# Reshaping a nanobody against a bacterial nucleotidyltransferase domain

The target is a bacterial protein containing a polymerase beta nucleotidyltransferase domain. Its site combines a helical stretch, rich in aromatic and acidic side chains, with a neighboring strand and loops.

Target sequence: MRYRQTVLEREDEFMVKQYAMKALKKLRELLVRNFPEYVDRVILYGSQIDGKSKDYSDYDILVILKKPYDWKLKNEIYDKTWEIDFEYDILTDIRLISDYELETVKGKQSFISDALERGIVL

Starting nanobody: DVQLVESGGGVVQPGGSLRLSCVASGYTSFIILRGWYRQAPGKEREKVAHIQALGSTMYADSAKGRFTISRDESKNTVYLQMNSLRPEDTAAYYCRARDLRNDITYWGQGTLVTVSS

This is the structural model for those sequences.
């Protein structure tokens, strides 16, 4: 069943637990606030969208970055995501990709296609 | 490849203590080993403790004041000191590592902690 345009774009959100969606939107806000020059989009993808997650509360998150990044920045982003994991008692699995990398073999990986085609932009 | 081995679990009475260790081996140059997790039967895996890159620590509310995470980077080892153990701490305890190069997550096989009178 589908709503009009705005509701249709949010249908997948109703499959995700409301408290988790609140936590993930806070995660996006935290990343944008701390890394405004880098963060483009934060996308929820994977099994949590379709309600198939059974053994874990893992939330698969793709963070798309505007610029190339190094190991130091990657580590800092992970540290920030763990603040949300502990505050909201959820378990996230963060993956990063830059605009440059989207046009490479890294952008051809199946989880990238899944996130871009069926993910929920936070 | 990377392998994680947890150890130090066992059976203790309420109020007892255990010290868990997790050792990473293999190609560990880009491995982040910084956290402890647990899963009780029939429950979802939950975070217990984490230590950040600069050494600050985070604990689940259920662990605060009783558990202490630490690490020895020279041994690729993370520790969890568990004091004042309670029956609700009964679970399999896991460590988790992340490979910074490819974002692959590694889990250990777990070490069982049983707290019973």
């Amino acid at each position: 069943m589908r709503y009009r345009q705005t509701v249709l774009e949010r249908e997948d959100e109703f499959m995700v637990k409301q408290y988790a969606m609140k936590a993930l939107k806070k995660l996006r806000e935290l990343l944008v606030r701390n890394f405004p020059e880098y963060v483009d989009r934060v996308i929820l993808y994977g099994s949590q969208i379709d309600g198939k997650s059974k053994d874990y509360s893992d939330y698969d998150i793709l963070v798309i970055l505007k610029k190339p990044y190094d190991w130091k920045l990657k580590n800092e982003i992970y540290d920030k995501t763990w603040e949300i994991d502990f505050e909201y008692d959820i378990l996230t699995d963060i993956r990063l990709i830059s605009d440059y990398e989207l046009e490479t073999v890294k952008g051809k990986q199946s989880f990238i296609s899944d996130a871009l085609e069926r993910g929920i932009v936070l | 490849d990377v392998q994680l081995v947890e150890s130090g679990g066992g059976v203790v009475q309420p109020g007892g203590s255990l010290r868990l260790s997790c050792v990473a081996s293999g190609y560990t140059s880009f491995i982040i080993l910084r956290g402890w997790y647990r899963q009780a039967p029939g429950k979802e895996r939950e975070k217990v403790a984490h230590i950040q890159a600069l050494g600050s620590t985070m604990y689940a509310d259920s662990a605060k004041g009783r558990f202490t995470i630490s690490r020895d980077e020279s041994k690729n080892t993370v520790y969890l000191q568990m004091n004042s153990l309670r029956p609700e701490d009964t679970a399999a305890y896991y460590c988790r590592a992340r490979d910074l190069r490819n974002d692959i997550t590694y889990w250990g096989q777990g070490t069982l902690v049983t707290v019973s009178s």

Numbering runs sequentially along each chain, without an antibody scheme. Every structure and binding outcome here is a computer prediction, not a measurement.

At the start, the binder's CDR1 and CDR2 lie along the target's helical stretch from Trp71 to Phe86, while CDR3 also reaches the strand around Asp93. Each mutant is compared with the incumbent, the best design so far, and its substitutions are carried forward only if it takes over. All substitutions are in the binder.

## Y59M + R96Y + R101I

What happens when CDR2 changes and two CDR3 arginines go? Predicted binding is greatly reduced. Originally, binder Arg101 rests on target Trp71, while binder Tyr59 and Arg96 only graze the target. The mutant cannot be placed reliably, so contacts offer no explanation.

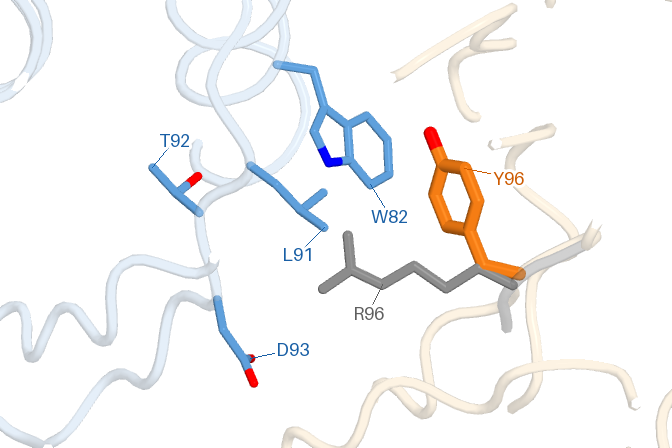
R96Y, overlaid on the earlier pose near target Trp82, Leu91, Thr92 and Asp93, with the old side chain gray, the new one orange and target residues blue. Each close-up shows one of several predicted models, with close polar atoms joined by dashes; the text counts only contacts that most of the models share.

## R34A + L100P + T105N

How does a smaller CDR1 residue fare alongside two CDR3 substitutions? Predicted binding is improved, and this mutant becomes the incumbent.

Binder Ala34 gives up arginine's bonds to target Asn75 and Asp79, while binder Leu33 now packs on target Trp82. Removing a long side chain may let the surfaces settle closer. In CDR3, Pro100 keeps the backbone hydrogen bond to target Lys74, and Asn105 adds one to the backbone of target Thr92. No substitution can be credited alone.

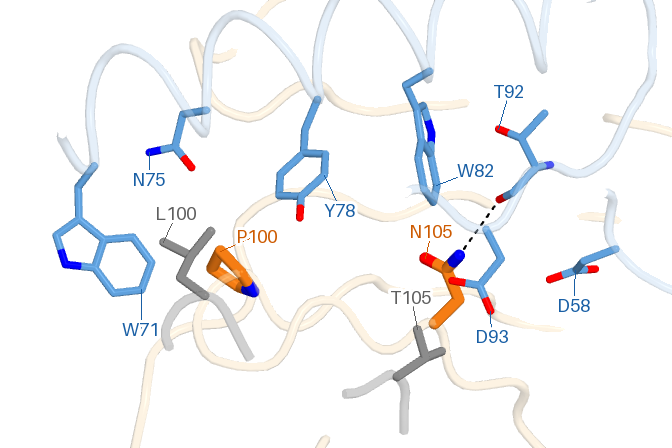
L100P + T105N, with target Trp71, Asn75, Tyr78, Trp82 and Thr92.

## L33F + L54P + D103L

What does a nonpolar substitution in each CDR do? Predicted binding is sharply reduced, with no dependable pose. In the incumbent, binder Leu33 packs on target Tyr78 and Trp82, the Leu54 backbone bonds to target Asp79, and Asp103 pairs with target Lys74. Proline lacks a backbone NH and leucine lacks a charge, so several interactions could be at risk.

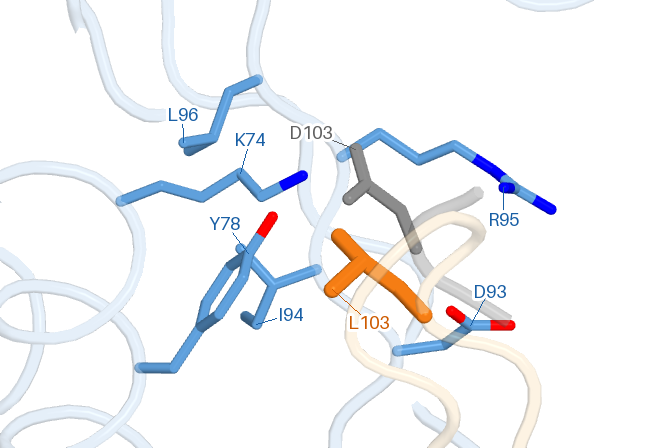
D103L, with target Lys74, Tyr78 and Arg95.

## L54W + D103N + N105R

How do a CDR2 tryptophan and a more positive CDR3 compare? Predicted binding is reduced. Binder Trp54 packs on target Asn75 but loses the backbone bond to target Asp79, and neutral Asn103 drops the salt bridge to target Lys74. Binder Arg105 gains bridges to target Asp85 and Asp93, while binder Arg96 loses its own to Asp85, suggesting that the arginines compete.

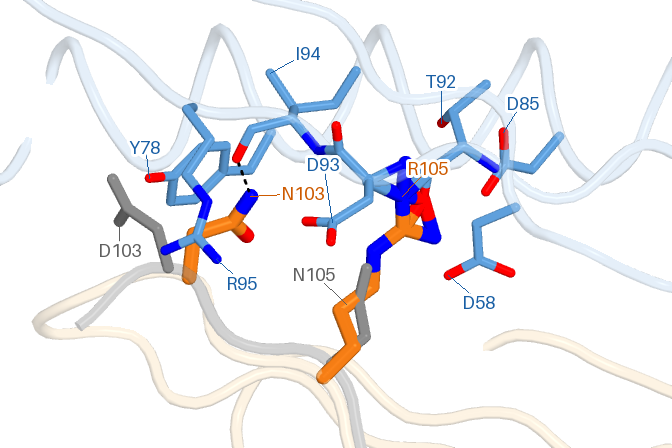
N105R + D103N, with target Tyr78, Asp85, Asp93 and Ile94.

## L33F + A34G + R96D

What follows from remodeling CDR1 and reversing a CDR3 charge? Predicted binding is much reduced, and the pose shifts. Binder Phe33 loses leucine's aromatic contacts, and Gly34 only brushes the target. Binder Asp96 hydrogen-bonds to target Tyr78 but forfeits arginine's bridges to target Asp58 and Asp85, acids that would likely repel it.

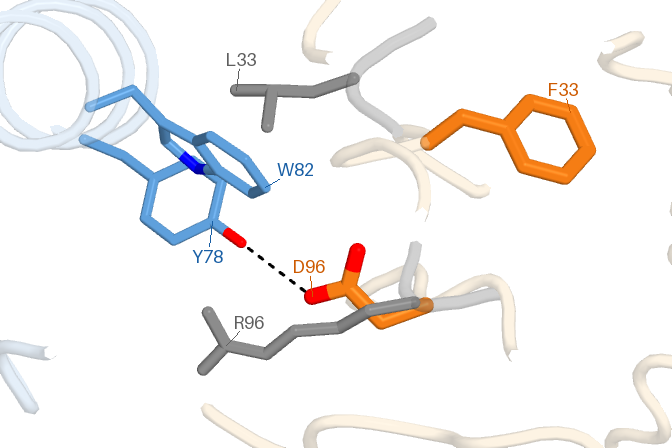
R96D + L33F near target Tyr78 and Trp82, with the old binder overlaid on the new pose.

## Y59R + R96L + R101T

What if one arginine enters CDR2 and two leave CDR3? Predicted binding is essentially unchanged, and the incumbent stays. Binder Leu96 loses the salt bridges but still packs on target Trp82, while binder Lys47 gains a bridge to target Asp89. Binder positions 59 and 101 make little contact either way. The charge at 96 appears dispensable in this combination.

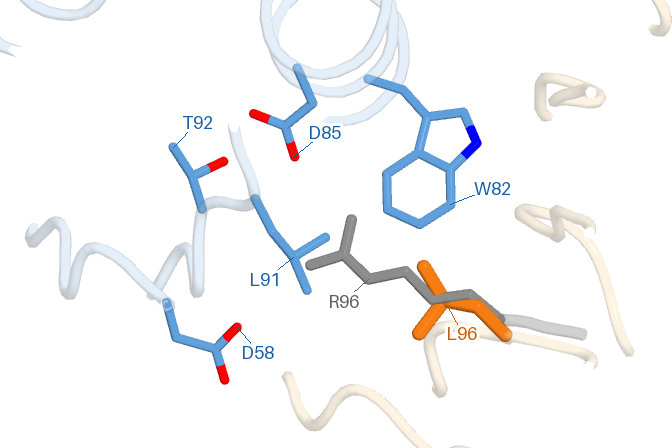
R96L, with target Asp58, Trp82, Asp85 and Leu91.

## Q52R + R101Y + I104L

How does a CDR2 arginine fare with two CDR3 replacements? Predicted binding is reduced. Binder Arg52 forms a salt bridge with target Glu83 but loses glutamine's hydrogen bond to the target Asp79 backbone, and binder Arg96 loses its bridge to target Asp58. The CDR3 replacements remain peripheral. A new charge pair does not guarantee a gain.

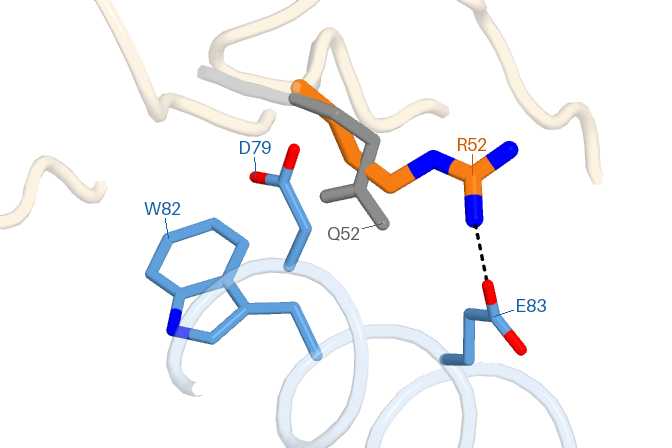
Q52R, with target Asp79, Trp82 and Glu83.

## A34Q + R98K + D103L

What do glutamine, lysine and leucine bring here? Predicted binding is heavily reduced. Binder Lys98 still pairs with target Asp93 but lacks arginine's bonds to target Tyr78 and Ile94, and binder Leu103 cannot pair with target Lys74. Although binder Gln34 hardly meets target Trp82, binder Leu33, His50 and Arg96 all stop packing on that ring, a plausible source of the damage.

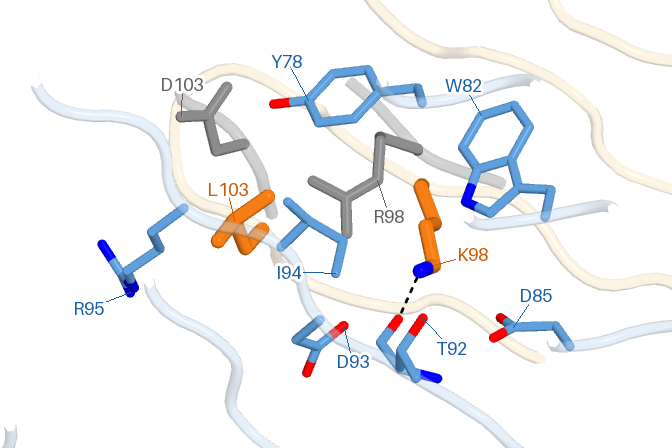
R98K + D103L, with target Tyr78, Trp82, Asp93 and Arg95.

## I32K + M58L + N105S

What comes of a CDR1 lysine and two conservative substitutions? This mutant's predicted binding is reduced. Binder Leu58 keeps methionine's contact with target Phe86 but loses target Glu83, and the shorter Ser105 misses the backbone of target Thr92. Binder position 32 stays marginal. Small losses may be adding up.

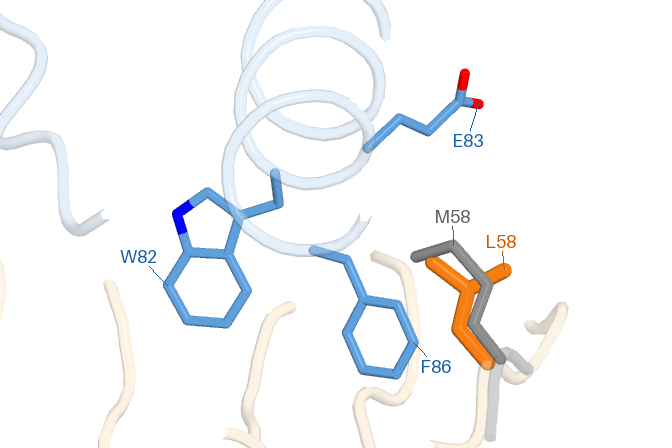
M58L, with target Trp82, Glu83 and Phe86.

## Y59M + I104R

What do methionine in CDR2 and arginine in CDR3 do together? Predicted binding is improved, making this the new incumbent.

The direct contacts do not explain it: binder Met59 only skims target Phe86, as tyrosine did, and Arg104 brings a like charge near target Arg95. The benefit may be indirect, since binder Lys47 and His50 gain hydrogen bonds, involving backbone atoms, with target Asp89 and Trp82 respectively.

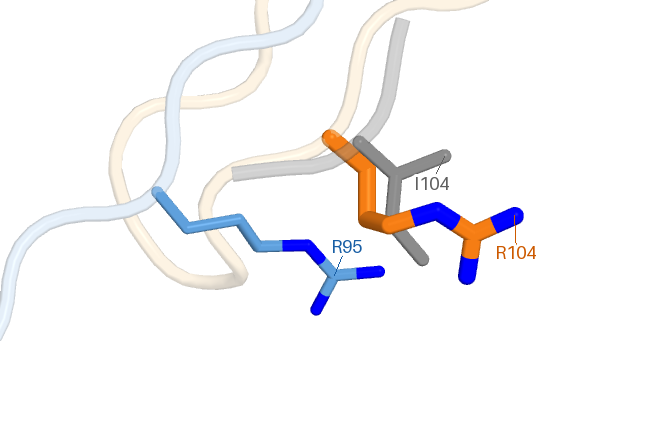
I104R, with target Arg95.

## L33V + G35Q

What if one CDR1 residue shrinks and another grows? Predicted binding is greatly reduced. Binder Val33 loses leucine's packing on target Tyr78 and Trp82, while Gln35 packs on Trp82 where glycine scarcely reached. The recently gained bonds from binder Lys47 and His50 vanish, perhaps because glutamine crowds the interface.

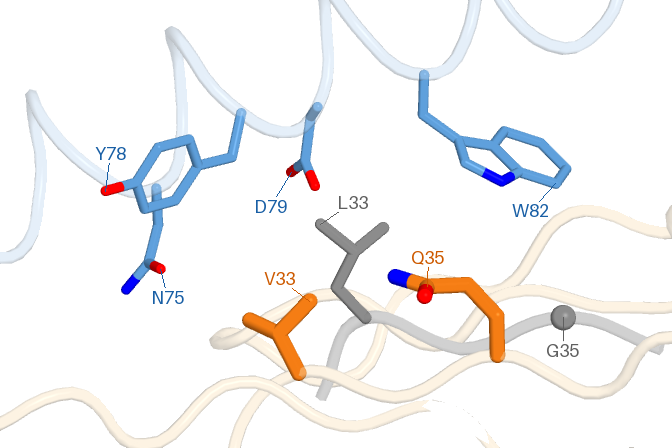
L33V + G35Q, with target Asn75, Tyr78, Asp79 and Trp82.

## L33F + R96Q + R101M

How does Phe33 fare with two CDR3 arginines neutralized? Predicted binding is sharply reduced. Binder Phe33 and Met101 find no stable contact, and Gln96 loses arginine's packing and its bridge to target Asp85. Since leucine was tolerated at 96, weaker packing around target Trp82 seems a likelier cause than lost charge alone.

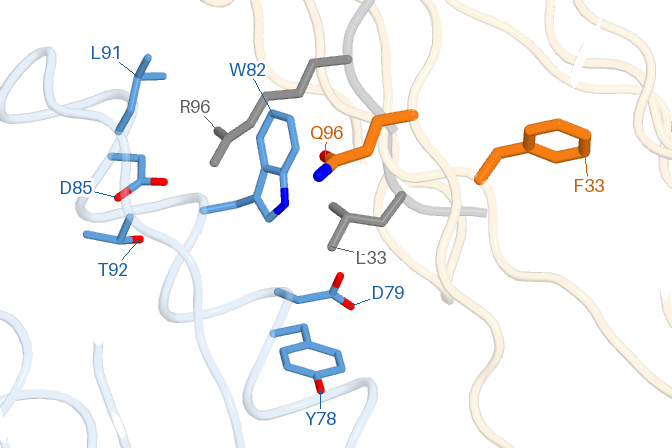
R96Q + L33F, with target Tyr78, Trp82, Asp85 and Leu91.

## L33F + N105H

What happens with rings at binder positions 33 and 105? Predicted binding is reduced. Phe33 packs on target Asn75, Tyr78 and Asp79 but leaves target Trp82. Binder His105 meets Trp82 and gives up the bond to target Thr92. Phenylalanine may be too bulky for leucine's place, though it is never tested alone.

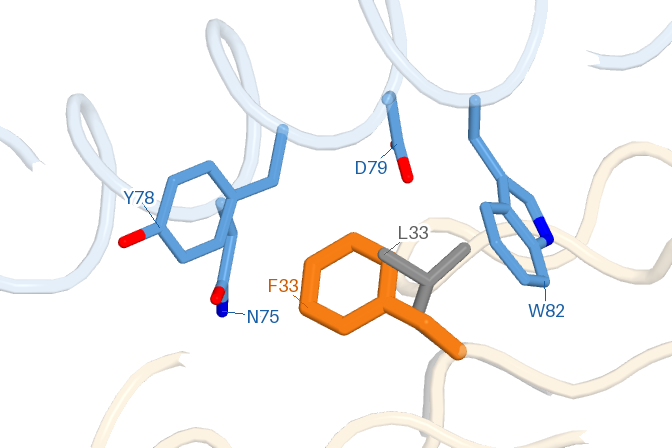
L33F, with target Asn75, Tyr78, Asp79 and Trp82.

## Q52L + R98V + D103E

What do two aliphatic side chains and a longer acid change? Predicted binding is improved, and the mutant takes over as incumbent.

Binder Leu52 trades a hydrogen bond for packing along target Asp79 and Glu83. Binder Val98 sheds arginine's hydrogen bonds but still packs on target Tyr78 and Trp82, whose rings suit a nonpolar partner. Binder Glu103 keeps the bridge to target Lys74 and, probably through its extra length, reaches target Arg95 and the backbone of target Leu96. Binder Pro100 and Arg101 also settle onto target Trp71. The gain belongs to the combination.

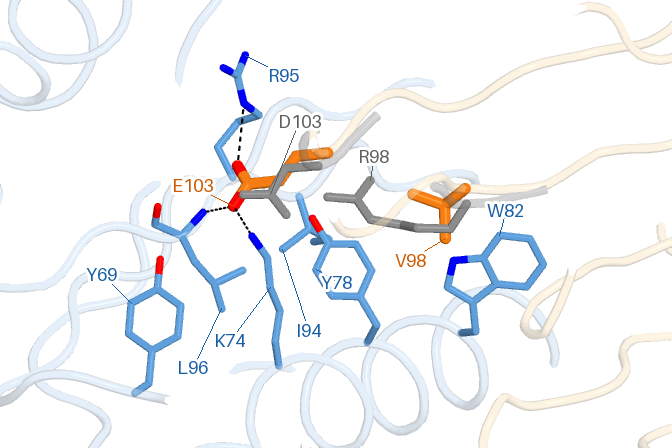
D103E + R98V, with target Lys74, Tyr78, Trp82, Arg95 and Leu96.

## L33F + R96D + E103Y

How do two aromatics and a charge reversal fare? Predicted binding is greatly reduced, and no trustworthy pose emerges. The substitutions remove the binder charges that paired with target Asp85 and Lys74 and enlarge binder position 33. Any of these could contribute.

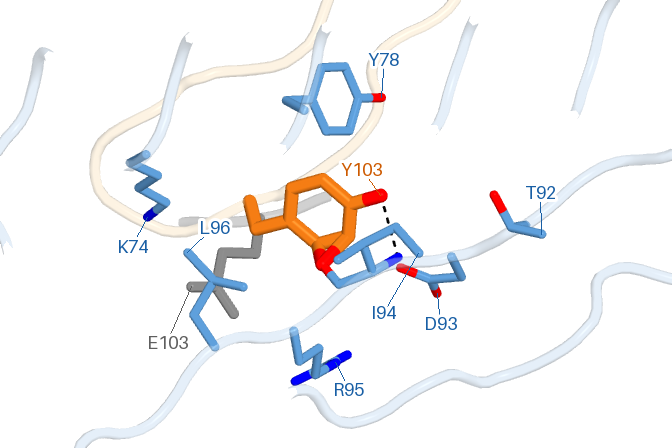
E103Y, with target Lys74, Tyr78, Arg95 and Leu96.

## A34S + P100S + E103Y

What is the effect of two serines and a tyrosine? Predicted binding is much reduced, leaving the pose uncertain. Binder Ala34 had little contact, but Pro100 packed on target Trp71 and Lys74, and Glu103 paired with that lysine. Losing proline's rigidity along with the acid may unsettle CDR3.

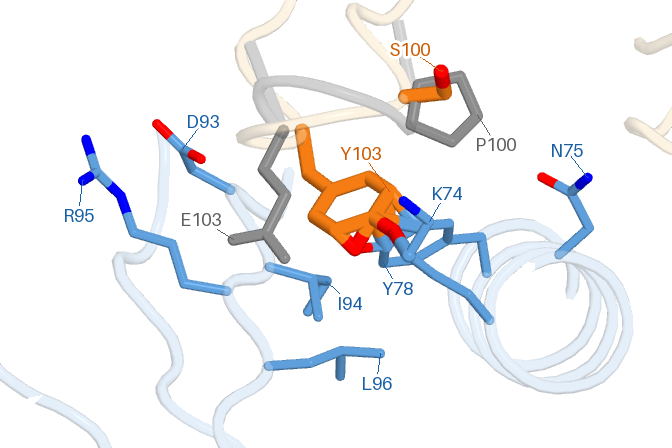
E103Y + P100S, with target Lys74, Asn75, Tyr78 and Arg95.

## M58L + R101E + N102I

What happens when Leu58 accompanies two CDR3 tip substitutions? Predicted binding is about unchanged, so the incumbent remains. Binder Leu58 now preserves both of methionine's contacts, target Glu83 and Phe86. Binder Glu101 leaves target Trp71, and position 102 has no lasting contact either way, suggesting a tolerant tip.

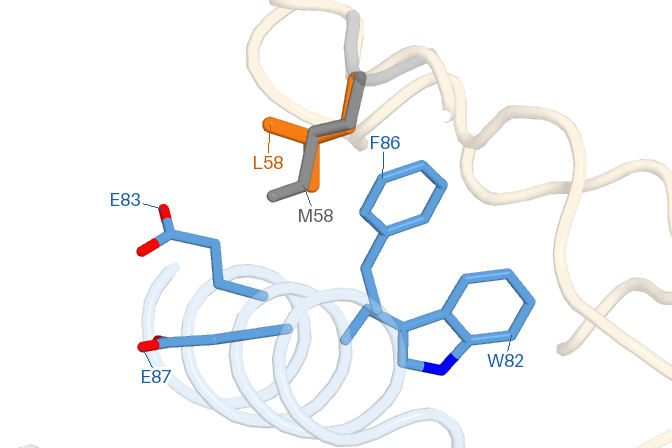
M58L, with target Trp82, Glu83 and Phe86.

## H50L + L54R + R101F

How do two CDR2 substitutions and a CDR3 phenylalanine compare? Predicted binding is effectively unchanged, and none is kept. Binder Leu50 loses histidine's hydrogen bond but still packs on target Trp82 and Phe86, while Phe101 keeps target Trp71. Binder Arg54 retains the backbone bond to target Asp79 and adds bridges to Asp79 and Glu83, without net benefit.

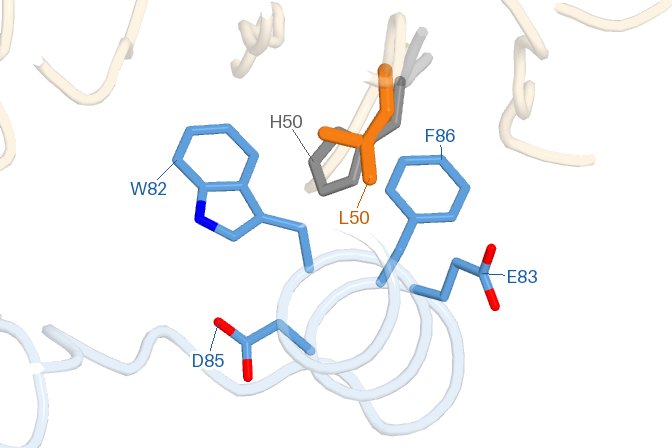
H50L, with target Trp82, Glu83 and Phe86.

## L33P + M59Y

What if CDR1 takes a proline and tyrosine returns to CDR2? Predicted binding is roughly unchanged, and the incumbent stands. Unlike phenylalanine or valine, binder Pro33 retains packing on both target Tyr78 and Trp82. Binder position 59 still only grazes target Phe86.

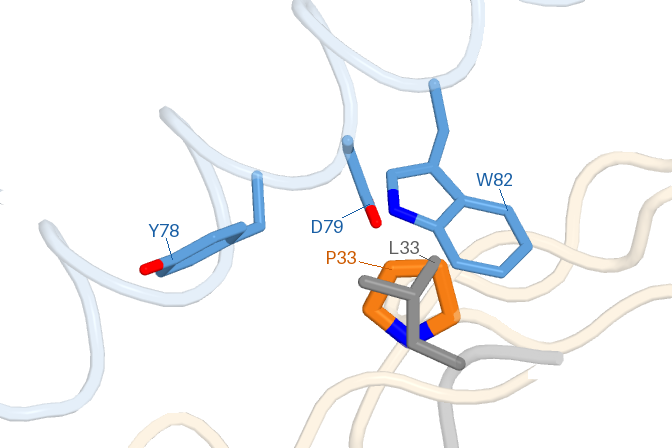
L33P, with target Tyr78, Asp79 and Trp82.

## The resulting design

The best design carries R34A + Q52L + Y59M + R98V + L100P + D103E + I104R + T105N. Its predicted binding is greatly improved over the start, and its interface is modeled with confidence.

Final sequence: DVQLVESGGGVVQPGGSLRLSCVASGYTSFIILAGWYRQAPGKEREKVAHILALGSTMMADSAKGRFTISRDESKNTVYLQMNSLRPEDTAAYYCRAVDPRNERNYWGQGTLVTVSS

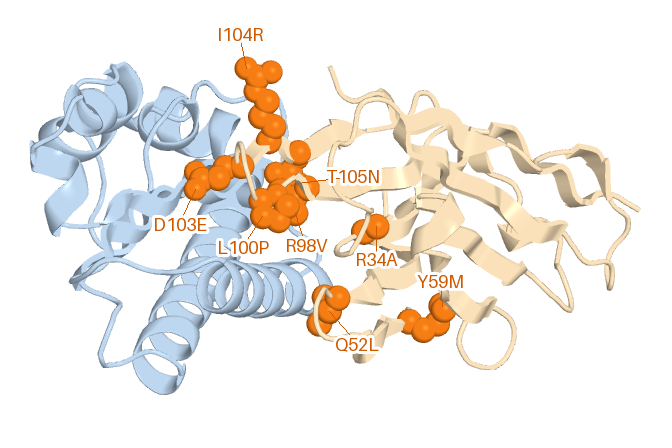
The final complex, with the target pale blue, the binder pale orange and side chains that differ from the start as orange spheres.

## What this target wants

The predictions favor close packing on target Tyr78, Trp82 and Phe86. In the binder, that means leucine or proline at 33 and valine at 98 against the first two, with histidine or leucine at 50 and methionine or leucine at 58 toward Phe86. Binder position 96 suits arginine or leucine, both of which pack on Trp82, and small residues at 34 and 35 appear to leave room for it.

Around this core, the predictions favor an acid at binder 103, glutamate in the best design, facing target Lys74. Binder Pro100 packs beside it, Leu52 lies along target Asp79 and Glu83, and the backbone at binder 53 and 54 bonds to Asp79. Framework Tyr37 and Trp107 cover target Leu91, and framework Lys47 holds target Phe86 and Asp89. Binder position 101 tolerates varied side chains.

The predictions disfavor mutants with phenylalanine at binder 33, aspartate at 96 or no acid at 103, and extra salt bridges alone promise little. Because every substitution came with others, these preferences remain inferences.